# Fitting an antibody to an acidic patch on a MarR-type protein

An aspartate sits near the start of a helix, between a glutamate and an arginine, in an HTH MarR-type domain-containing protein from Bacteroidota. That helix, the one before it and their connecting loop formed the site for an antibody Fv. All structures and binding effects described here came from computer prediction, and none was measured.

Target sequence: MEINYSPQPLGRLLSIVGKSFLAELNHNLSHLDIERNYYALILIGEGKGRLTQQELAGKLMSDKVTMVRVIDYLSEKGYVKRVRMTDDHRKYGLVLTPKAEKELPEIKKAMKKVVSKALAGISEDRISEFLATLNDIKRNLNKQTVKL

Starting antibody: VH: EVQLQESGPSLVKPSQTLSLTCSVTGDSLDYQFWSWIRKFPGNKLEYMGYIFLFREPYYHPSLKSRISITRDTSKNQYYLQLNSVTTEDTATYYCARNGGEYWGQGTSVTVSS VL: DIVLTQSPATLSVTPGDSVSLSCRASQSVGSYLHWYQQKSHESPRLLIKYATTRLSGIPSRFSGSGSGTDFTLSINSVETEDFGMYFCQQSDPSSQTFGGGTKLEIK

Backbone model:
């Protein structure tokens, strides 16, 4: 017996697609001990010591309790450290360890591979329109002003 | 609001390499196609190629042996490199998003000895 | 390579006239045909995408039609700011090309 609601809510469709990307990526990276936190590692690397835990939580749309758990896990596994910021010693930024820096290229390569697989056979025009539409939807849901 | 601006030399000698920069503000280079287009004297337009994070760059077949498009996401810039230029490469060069909705102002490049 | 042939090369009209600009593709491009306007000393401006879809902010006097190999850009009641060059562009995944352009000028 199939239990369903039609039409499927758009938000749920997007979530399913997102989970499919994540599942494929985790399959390719299952040998790494990062528990699906690869995007957090990427953002920390891009921050170059200037990204705080609170800022990372905001970028990932994660609550504070969850982010503490993620950073503690990654720190315990030797991927991330908290360090005093070079221009403000009162604050701690997040940096990647040499272990994480060494693995980051593999993570980025796997991300590219998964996206390339997902987009296979779709024309560049349709991809561009899809991405533009997703950005418009995101903008609308963030309650942008009428005058933009 | 998305804005693109080209920068680079206005004069290049034959056989040299033309290098141009597109600086992007109001949008991230991620998850969009970023292209170079040029307009020759006589108002003929040529689509030179694009870069997209999740695919290999596309290059117009006539340029494939001497063109390179690269990016630097930390500076939010992408680049055109065109090797071994001739006077036939004299044109106004534009950077653009999605092949047309957002264009830079254009930069005029003359190839002359 | 897909060749786009625009005609006429030059179209001289008086403000208030209605005009049609032609773009013919050497092989079918489906609906992947786009129209641009370029005025002197300005960057190209996308008017119509996918043969018929007018971009936000483009006056309703501009419209596009056609599919496959034959495409038309129509301008109802040309205004003085409409004079300039008009280009079609195809974006078929195997190549991307522009037409040679049509110059819209005052009579």
């Amino acid at each position: 017996m199939e239990i369903n609601y039609s039409p499927q809510p758009l938000g749920r469709l997007l979530s399913i697609v997102g989970k499919s990307f994540l599942a494929e990526l985790n399959h390719n990276l299952s040998h790494l001990d990062i528990e699906r936190n690869y995007y957090a590692l990427i953002l920390i690397g891009e921050g170059k010591g200037r990204l705080t835990q609170q800022e990372l939580a905001g970028k990932l749309m994660s609550d504070k309790v969850t982010m503490v758990r993620v950073i503690d896990y990654l720190s315990e596994k030797g991927y991330v450290k908290r360090v005093r910021m070079t221009d403000d010693h009162r604050k701690y930024g997040l940096v990647l360890t040499p272990k994480a820096e060494k693995e980051l290229p593999e993570i980025k390569k796997a991300m590219k591979k998964v996206v390339s697989k997902a987009l296979a056979g779709i024309s560049e025009d349709r991809i561009s329109e899809f991405l533009a539409t997703l950005n418009d939807i995101k903008r609308n849901l963030n309650k942008q002003t009428v005058k933009l | 609001e998305v804005q693109l601006q080209e920068s680079g030399p206005s004069l290049v000698k034959p056989s040299q390499t033309l290098s141009l920069t597109c600086s992007v503000t109001g949008d991230s280079l991620d998850y969009q196609f970023w292209s170079w287009i040029r307009k020759f004297p006589g108002n003929k337009l040529e689509y030179m190629g694009y870069i997209f994070l999740f695919r290999e760059p596309y290059y117009h077949p006539s340029l494939k042996s001497r063109i390179s498009i690269t990016r630097d996401t930390s500076k939010n810039q992408y680049y055109l490199q065109l090797n071994s230029v001739t006077t036939e490469d004299t044109a106004t060069y534009y950077c653009a998003r999605n092949g047309g909705e957002y264009w830079g102002q254009g930069t005029s490049v003359t190839v002359s000895s | 390579d897909i060749v786009l042939t625009q005609s006429p090369a030059t179209l001289s009209v008086t403000p208030g006239d209605s005009v049609s600009l032609s773009c013919r593709a050497s092989q079918s491009v489906g609906s992947y045909l786009h129209w641009y306007q370029q005025k002197s000393h300005e960057s190209p401006r996308l008017l119509i995408k996918y043969a018929t879809t007018r971009l936000s902010g483009i006056p309703s006097r501009f419209s596009g039609s056609g599919s496959g190999t034959d495409f038309t850009l129509s301008i109802n009641s040309v205004e003085t700011e409409d004079f300039g060059m008009y280009f079609c562009q195809q974006s078929d995944p195997s190549s991307q090309t522009f037409g040679g352009g049509t110059k819209l000028e005052i009579k």

Numbering runs sequentially along each chain, without an antibody numbering scheme. In the starting model, the light chain surrounded that aspartate, target Asp125, and reached Glu124 and Glu129. The heavy chain also met Glu124, while its CDR-H2 loop covered the target's hydrophobic Val115, Leu119, Ile127 and Leu131. Each mutant was compared with its parent, the best design up to that point.

## 1. Heavy-chain 52, light-chain 50 and 91

Heavy-chain F52L with light-chain Y50F+S91A was predicted to diminish binding. In the parent, heavy-chain Phe52 lay against target Leu119, Ile127 and Leu131. Light-chain Tyr50 rested on target Asp125 and Glu129, and light-chain Ser91 hydrogen-bonded to Asp125. The mutant could not be placed reliably. Shrinking a hydrophobic contact and removing hydroxyls beside a carboxylate could each have hurt, and the starting design remained the parent.

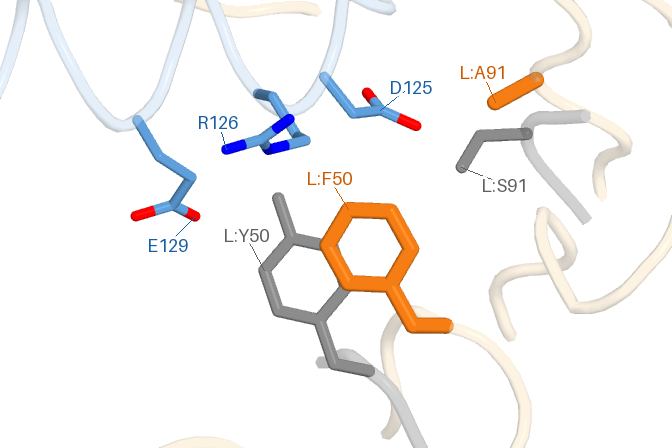
Light-chain Y50F+S91A near target Asp125, Arg126 and Glu129, with old side chains in gray, new ones in orange and target residues in blue. Dashes in these pictures mark polar contacts in a single prediction; the text follows the consensus of the predictions, so the two can differ.

## 2. Light-chain 50 and 92

Light-chain Y50H+D92Y was expected to be a stronger binder. In CDR-L2, His50 kept the tyrosine's packing against target Asp125 and Glu129 and added a hydrogen bond to Asp125, as an imidazole NH readily can. Position 92 in CDR-L3 made no consistent contact as either residue, although losing its negative charge may have suited this acidic surface. Neither change was tested alone, and both were carried forward.

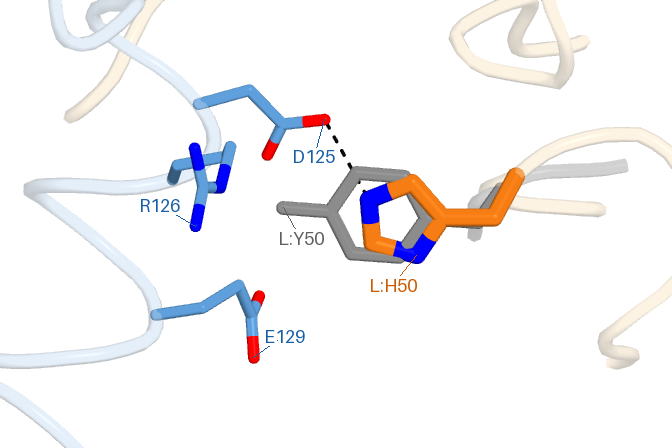
Light-chain Y50H beside target Asp125, Arg126 and Glu129.

## 3. Heavy-chain 55

Heavy-chain R55L was predicted to weaken binding and was not kept. Arg55 in CDR-H2 had donated hydrogen bonds to the backbone of target Leu119 and Ile122. A leucine side chain cannot do that, and the mutant found no dependable position. In this parent, the arginine probably helped hold the loop in place.

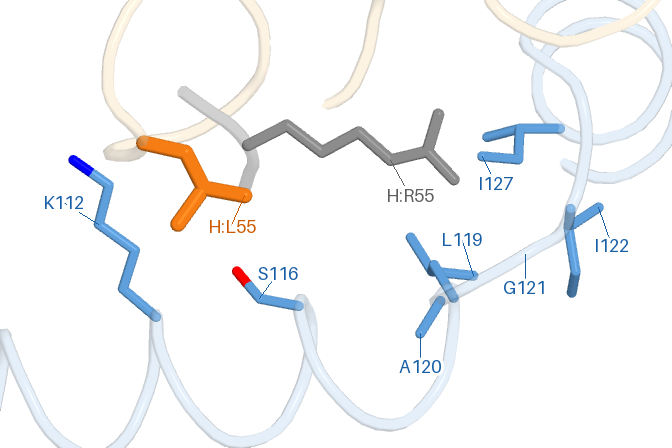
Heavy-chain R55L overlaid on the parent's pose, near target Ser116, Leu119 and Ile122.

## 4. Light-chain 96

With light-chain Q96E, the antibody was expected to be a much weaker binder. Gln96 in CDR-L3 only grazed target Glu124 in this parent, and the mutant's placement was uncertain. Repulsion between the glutamates may have mattered in this arrangement, but so slight a contact did not explain the size of the loss. The parent stayed.

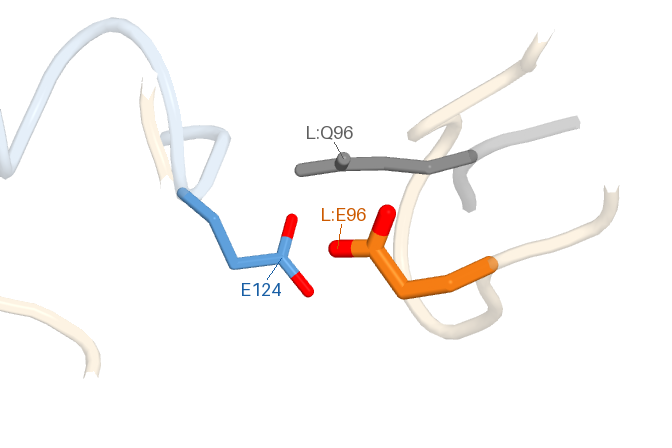
Light-chain Q96E and target Glu124.

## 5. Light-chain 94

Light-chain S94Y diminished predicted binding and was set aside. The CDR-L3 serine had brushed target Glu124, and the much larger tyrosine only skimmed Ala120, Gly121 and Glu124. Light-chain Pro93 gained packing on target Ser123, but heavy-chain Asn98 lost its hydrogen bond to target Ser128. The ring seems to have disturbed the fit without finding a useful surface of its own.

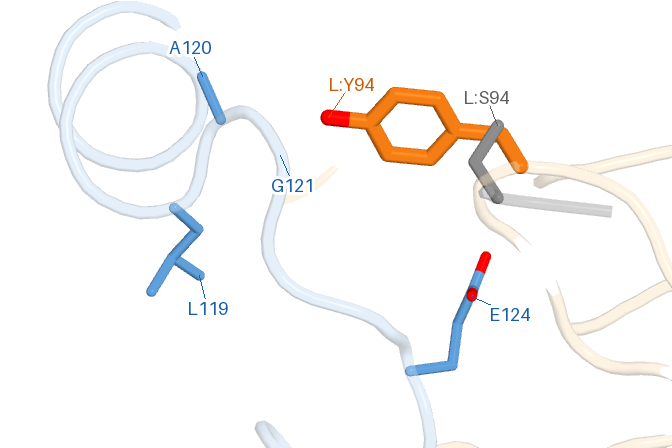
Light-chain S94Y near target Ala120, Gly121 and Glu124, with the parent overlaid on the new pose.

## 6. Heavy-chain 31 and 52, light-chain 91

Heavy-chain Y31K+F52L with light-chain S91N was predicted to diminish binding sharply, leaving the parent in place. Heavy-chain Tyr31 and Phe52 had both covered target Leu131, with Phe52 also reaching Leu119 and Ile127. A charged lysine and a smaller leucine probably covered that patch less well. Asparagine can donate hydrogen bonds, but its greater length may not have suited the link from light-chain Ser91 to target Asp125. No trustworthy model emerged to separate these possibilities.

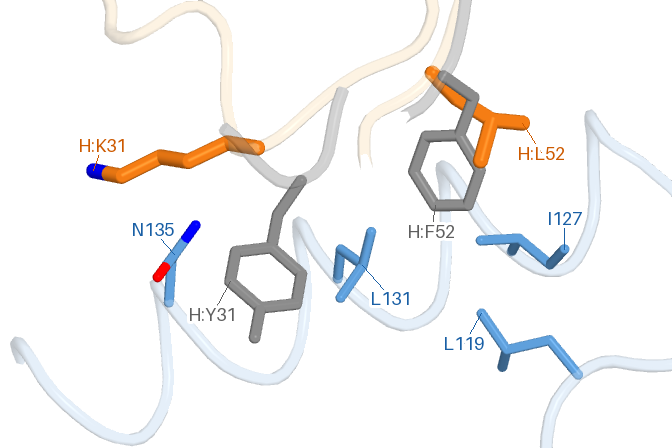
Heavy-chain Y31K+F52L overlaid on the parent's pose, near target Leu119, Ile127 and Leu131.

## 7. Heavy-chain 33, 52 and 54

Heavy-chain F33Y+F52Y+F54Y was expected to be a far weaker binder and was discarded. Phe33 had packed against target Glu124 and Ile127, and Phe52 against Leu119, Ile127 and Leu131. Phe54 lay on target Lys112 and Val115, with a backbone hydrogen bond to Ser116. Each ring gained only a hydroxyl, yet the mutant had no convincing placement. Burying hydroxyls against hydrocarbon is costly, and at least one may have lacked room or a partner.

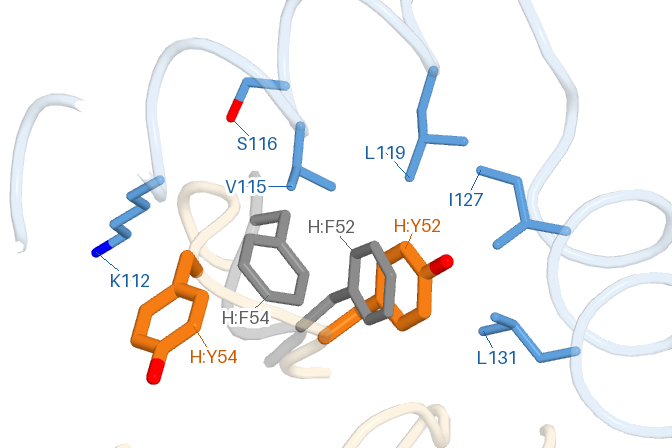
Heavy-chain F52Y+F54Y overlaid on the parent's pose, near target Val115, Leu119, Ile127 and Leu131.

## 8. Heavy-chain 50, light-chain 91 and 93

A large drop in binding was predicted for heavy-chain Y50A with light-chain S91Y+P93Y. Heavy-chain Tyr50 had packed on and hydrogen-bonded to target Glu124, which alanine is too small and nonpolar to match. In the light chain, bulky rings replaced Ser91, a partner of target Asp125, and Pro93, which lay at the fringe of Ser123 and Glu124. The complex could not be modelled with confidence, perhaps through both lost bonds and crowding. The parent was retained.

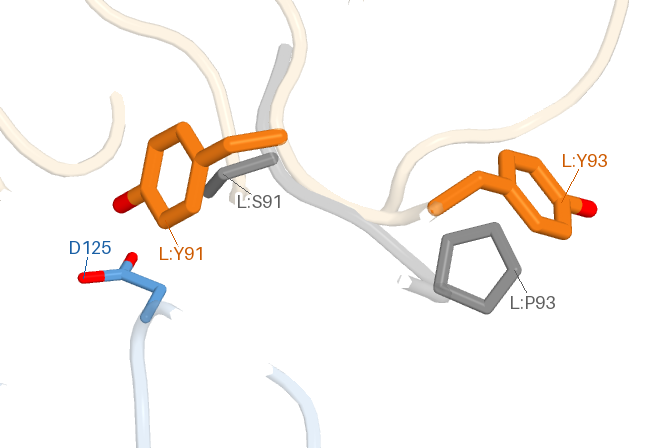
Light-chain S91Y+P93Y overlaid on the parent's pose, near target Asp125.

## 9. Heavy-chain 33, light-chain 32 and 34

Heavy-chain F33M with light-chain Y32H+H34Y was expected to bind much more weakly and was dropped. Flexible methionine replaced the ring lying on target Glu124 and Ile127. In CDR-L1, Tyr32 had covered target Asp125 and Arg126, while His34 only just reached Asp125. Exchanging their sizes may have spoiled the fit around the aspartate, although the mutant's pose was too uncertain to tell.

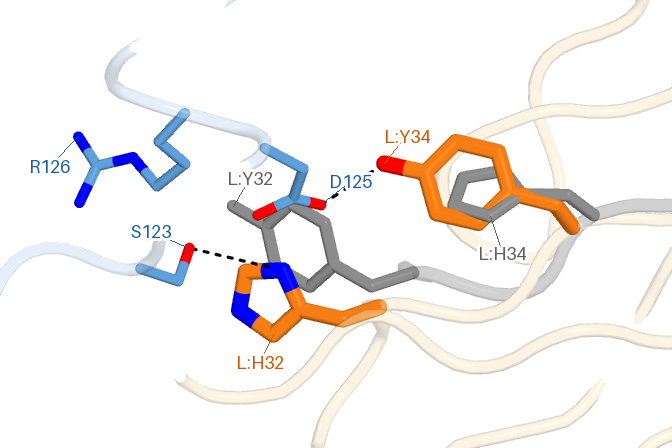
Light-chain Y32H+H34Y near target Ser123, Asp125 and Arg126.

## 10. Heavy-chain 53 and 55, light-chain 93

Heavy-chain L53F+R55L with light-chain P93T was predicted to boost binding, and became the parent. The antibody shifted on the target. In the heavy chain, Phe53 made a backbone hydrogen bond to target Lys112, which Leu53 had hardly reached. Leu55 gave up the arginine's hydrogen bonds and settled against target Val115, a natural hydrophobic partner. Light-chain Thr93, like the proline, stayed peripheral, brushing target Gly121 and Ser123.

The shift also affected unchanged heavy-chain residues. Phe54 left target Lys112 and gained Leu131, Phe52 left Leu119 and Ile127, Glu56 met Lys113, and Tyr47 hydrogen-bonded to Glu124. R55L alone had lowered predicted binding, so its effect apparently depended on the accompanying changes.

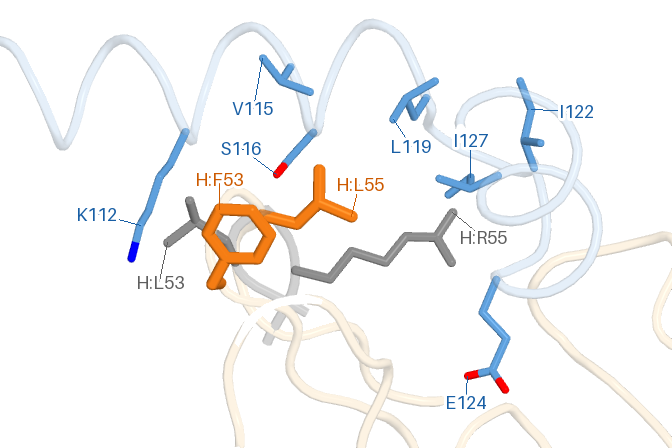
Heavy-chain L53F+R55L near target Lys112, Val115, Leu119 and Ile122.

## 11. Light-chain 96 again

In the new parent, light-chain Q96E was expected to give a stronger binder, and it was carried forward. Gln96 had lightly touched target Ser123 and Glu124, whereas Glu96 packed against Ser123. However, it also sat close to the like charge of Glu124, and heavy-chain Tyr47 and Gly99 lost hydrogen bonds to that residue. These contacts did not clearly explain the gain. The reversal from mutant 4 suggests that the shifted pose had changed what this position could accept.

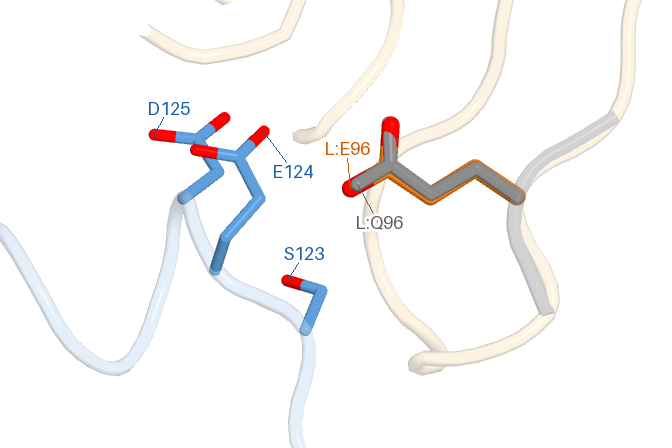
Light-chain Q96E beside target Ser123, Glu124 and Asp125.

## 12. Heavy-chain 33 and 54, light-chain 49

Heavy-chain F33K+F54D with light-chain K49Y greatly diminished predicted binding and was rejected. Heavy-chain Phe33 had lain across target Glu124, Ile127 and Ser128, and Phe54 across Val115 and Leu131. Light-chain Lys49, a framework residue, no longer had its starting salt bridge to target Glu129. No reliable pose was found, and putting charges against hydrophobic side chains seems the likeliest cause.

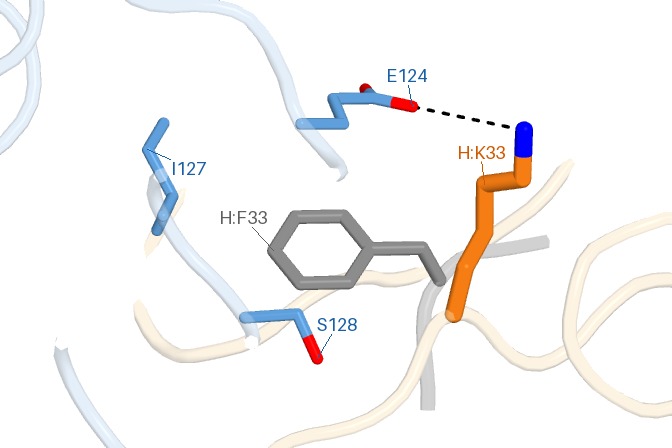
Heavy-chain F33K near target Glu124, Ile127 and Ser128.

## 13. Heavy-chain 33, light-chain 32

Heavy-chain F33H with light-chain Y32W was expected to be a much weaker binder, so the parent stood. Heavy-chain His33 still packed on target Glu124 and Ser128 and added a hydrogen bond to Ser128, but lost Ile127. Light-chain Trp32 covered target Asp125, Arg126 and Glu129 as the tyrosine had, but lacked its hydrogen bond to Glu129. Either loss may have outweighed the new bond.

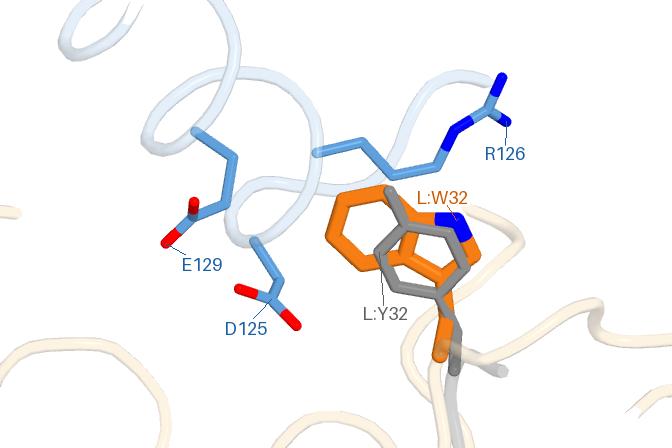
Light-chain Y32W beside target Asp125, Arg126 and Glu129.

## 14. Heavy-chain 31, 33 and 50

Heavy-chain Y31I+F33T+Y50F was predicted to diminish binding and was not adopted. Locally, the contacts looked reasonable. Ile31 grazed target Leu131, where Tyr31 no longer made steady contact. Thr33 kept the phenylalanine's partners and hydrogen-bonded to target Glu124, while Phe50 stayed on Glu124 and added Ile127.

Elsewhere, heavy-chain Tyr47 and Phe52 regained the contacts they had lost. However, heavy-chain Phe54 left target Leu131, heavy-chain Glu56 left Lys113, and light-chain Tyr32 left Asp125. The exchange was apparently unfavorable overall.

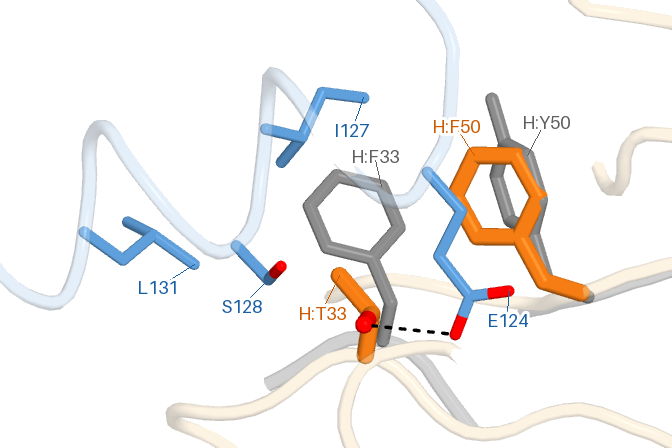
Heavy-chain F33T+Y50F near target Glu124, Ile127 and Ser128, with the parent overlaid on the new pose.

## 15. Heavy-chain 54 and 55, light-chain 50

Heavy-chain F54I+L55D with light-chain H50Y was expected to be a far weaker binder. In the heavy chain, the changes shrank the side chain spanning target Val115 and Leu131 and put a charge where Leu55 had met Val115. The light-chain reversion removed the histidine that hydrogen-bonded to target Asp125. Both sides of the interface may have suffered, but the mutant could not be positioned with confidence. The parent was kept.

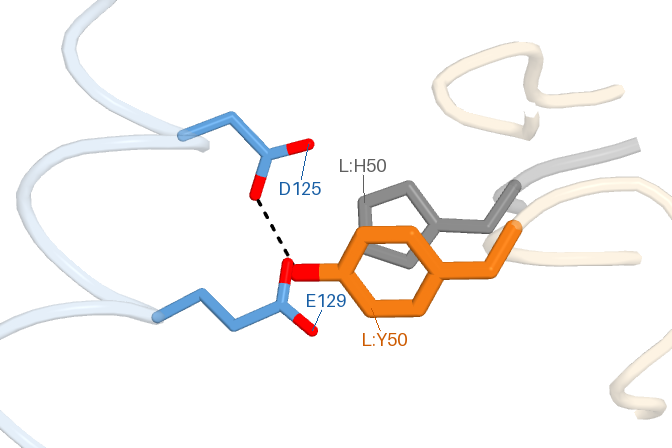
Light-chain H50Y near target Asp125 and Glu129.

## 16. Heavy-chain 31, light-chain 32 and 96

Predicted binding fell steeply with heavy-chain Y31F and light-chain Y32F+E96F, and none was kept. Heavy-chain position 31 made no lasting contact either way. Light-chain Phe32 stayed on target Asp125 and Arg126 but, lacking the hydroxyl, lost Glu129. Light-chain Phe96 packed on target Glu124 in place of Ser123.

Heavy-chain Tyr47 regained its bond to Glu124, but heavy-chain Phe54 left target Leu131, and light-chain Ser94 lost its packing and backbone hydrogen bond with target Gly121. As in mutant 13, losing the bond to Glu129 accompanied a large predicted loss, though it was never tested alone.

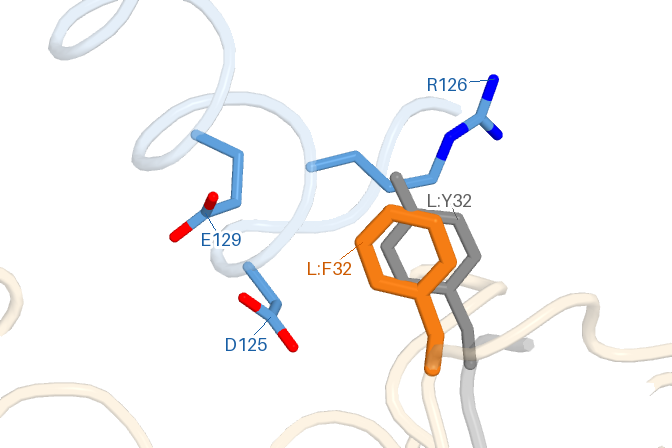
Light-chain Y32F beside target Asp125, Arg126 and Glu129.

## 17. Heavy-chain 56

Heavy-chain E56Q was predicted to leave binding about the same, and the parent was retained. Like the glutamate, Gln56 packed against target Lys112, Lys113 and Ser116 and made a backbone hydrogen bond to Ser116. Despite the neighboring lysines, shape and backbone position seemed to matter more here than charge.

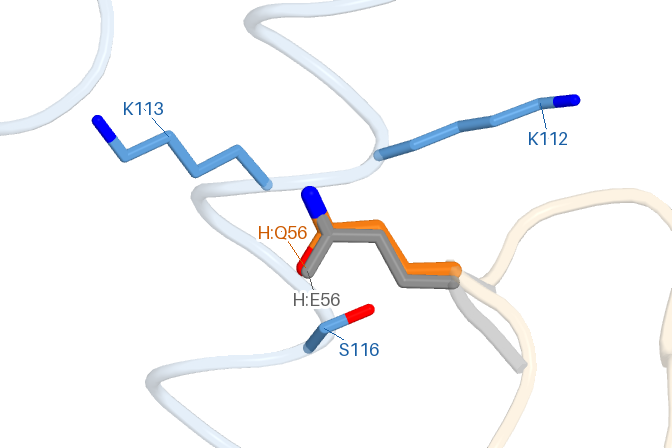
Heavy-chain E56Q beside target Lys112, Lys113 and Ser116.

## What the predictions favor

Mutant 11 was the best design, carrying heavy-chain L53F+R55L and light-chain Y50H+D92Y+P93T+Q96E. It was expected to be a much stronger binder than the starting antibody, with moderate confidence in its modelled interface.

Final antibody: VH: EVQLQESGPSLVKPSQTLSLTCSVTGDSLDYQFWSWIRKFPGNKLEYMGYIFFFLEPYYHPSLKSRISITRDTSKNQYYLQLNSVTTEDTATYYCARNGGEYWGQGTSVTVSS VL: DIVLTQSPATLSVTPGDSVSLSCRASQSVGSYLHWYQQKSHESPRLLIKHATTRLSGIPSRFSGSGSGTDFTLSINSVETEDFGMYFCQQSYTSSETFGGGTKLEIK

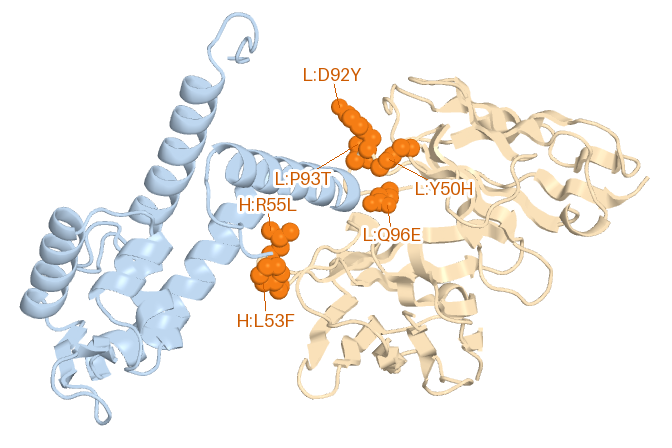
The final complex, with the target in pale blue, the antibody in pale orange and side chains that differ from the start as orange spheres.

The predictions favor hydrogen-bond donors around the target's acidic residues: light-chain His34, His50 and Ser91 for Asp125, and light-chain Tyr32 for Glu129. CDR-L3 follows the target's loop and helix start, with Ser94 on Gly121, Glu96 on Ser123 and Tyr92 on Arg126.

They also favor nonpolar cover from the heavy chain: Phe33 on target Ile127, Phe52 and Phe54 on Leu131, and Phe54 and Leu55 on Val115. Heavy-chain Tyr50 rests on target Glu124, while backbone hydrogen bonds from heavy-chain Phe53 and residue 56, which can be glutamate or glutamine, reach Lys112 and Ser116.

The models argue against charges or extra hydroxyls on the hydrophobic patch, bulky rings at light-chain 91 or 94, and removing donors near target Asp125 and Glu129, although most of this evidence came from combined changes. Leucine at heavy-chain 55 and glutamate at light-chain 96 were favored only in the shifted pose, so each should be judged together with its neighbors.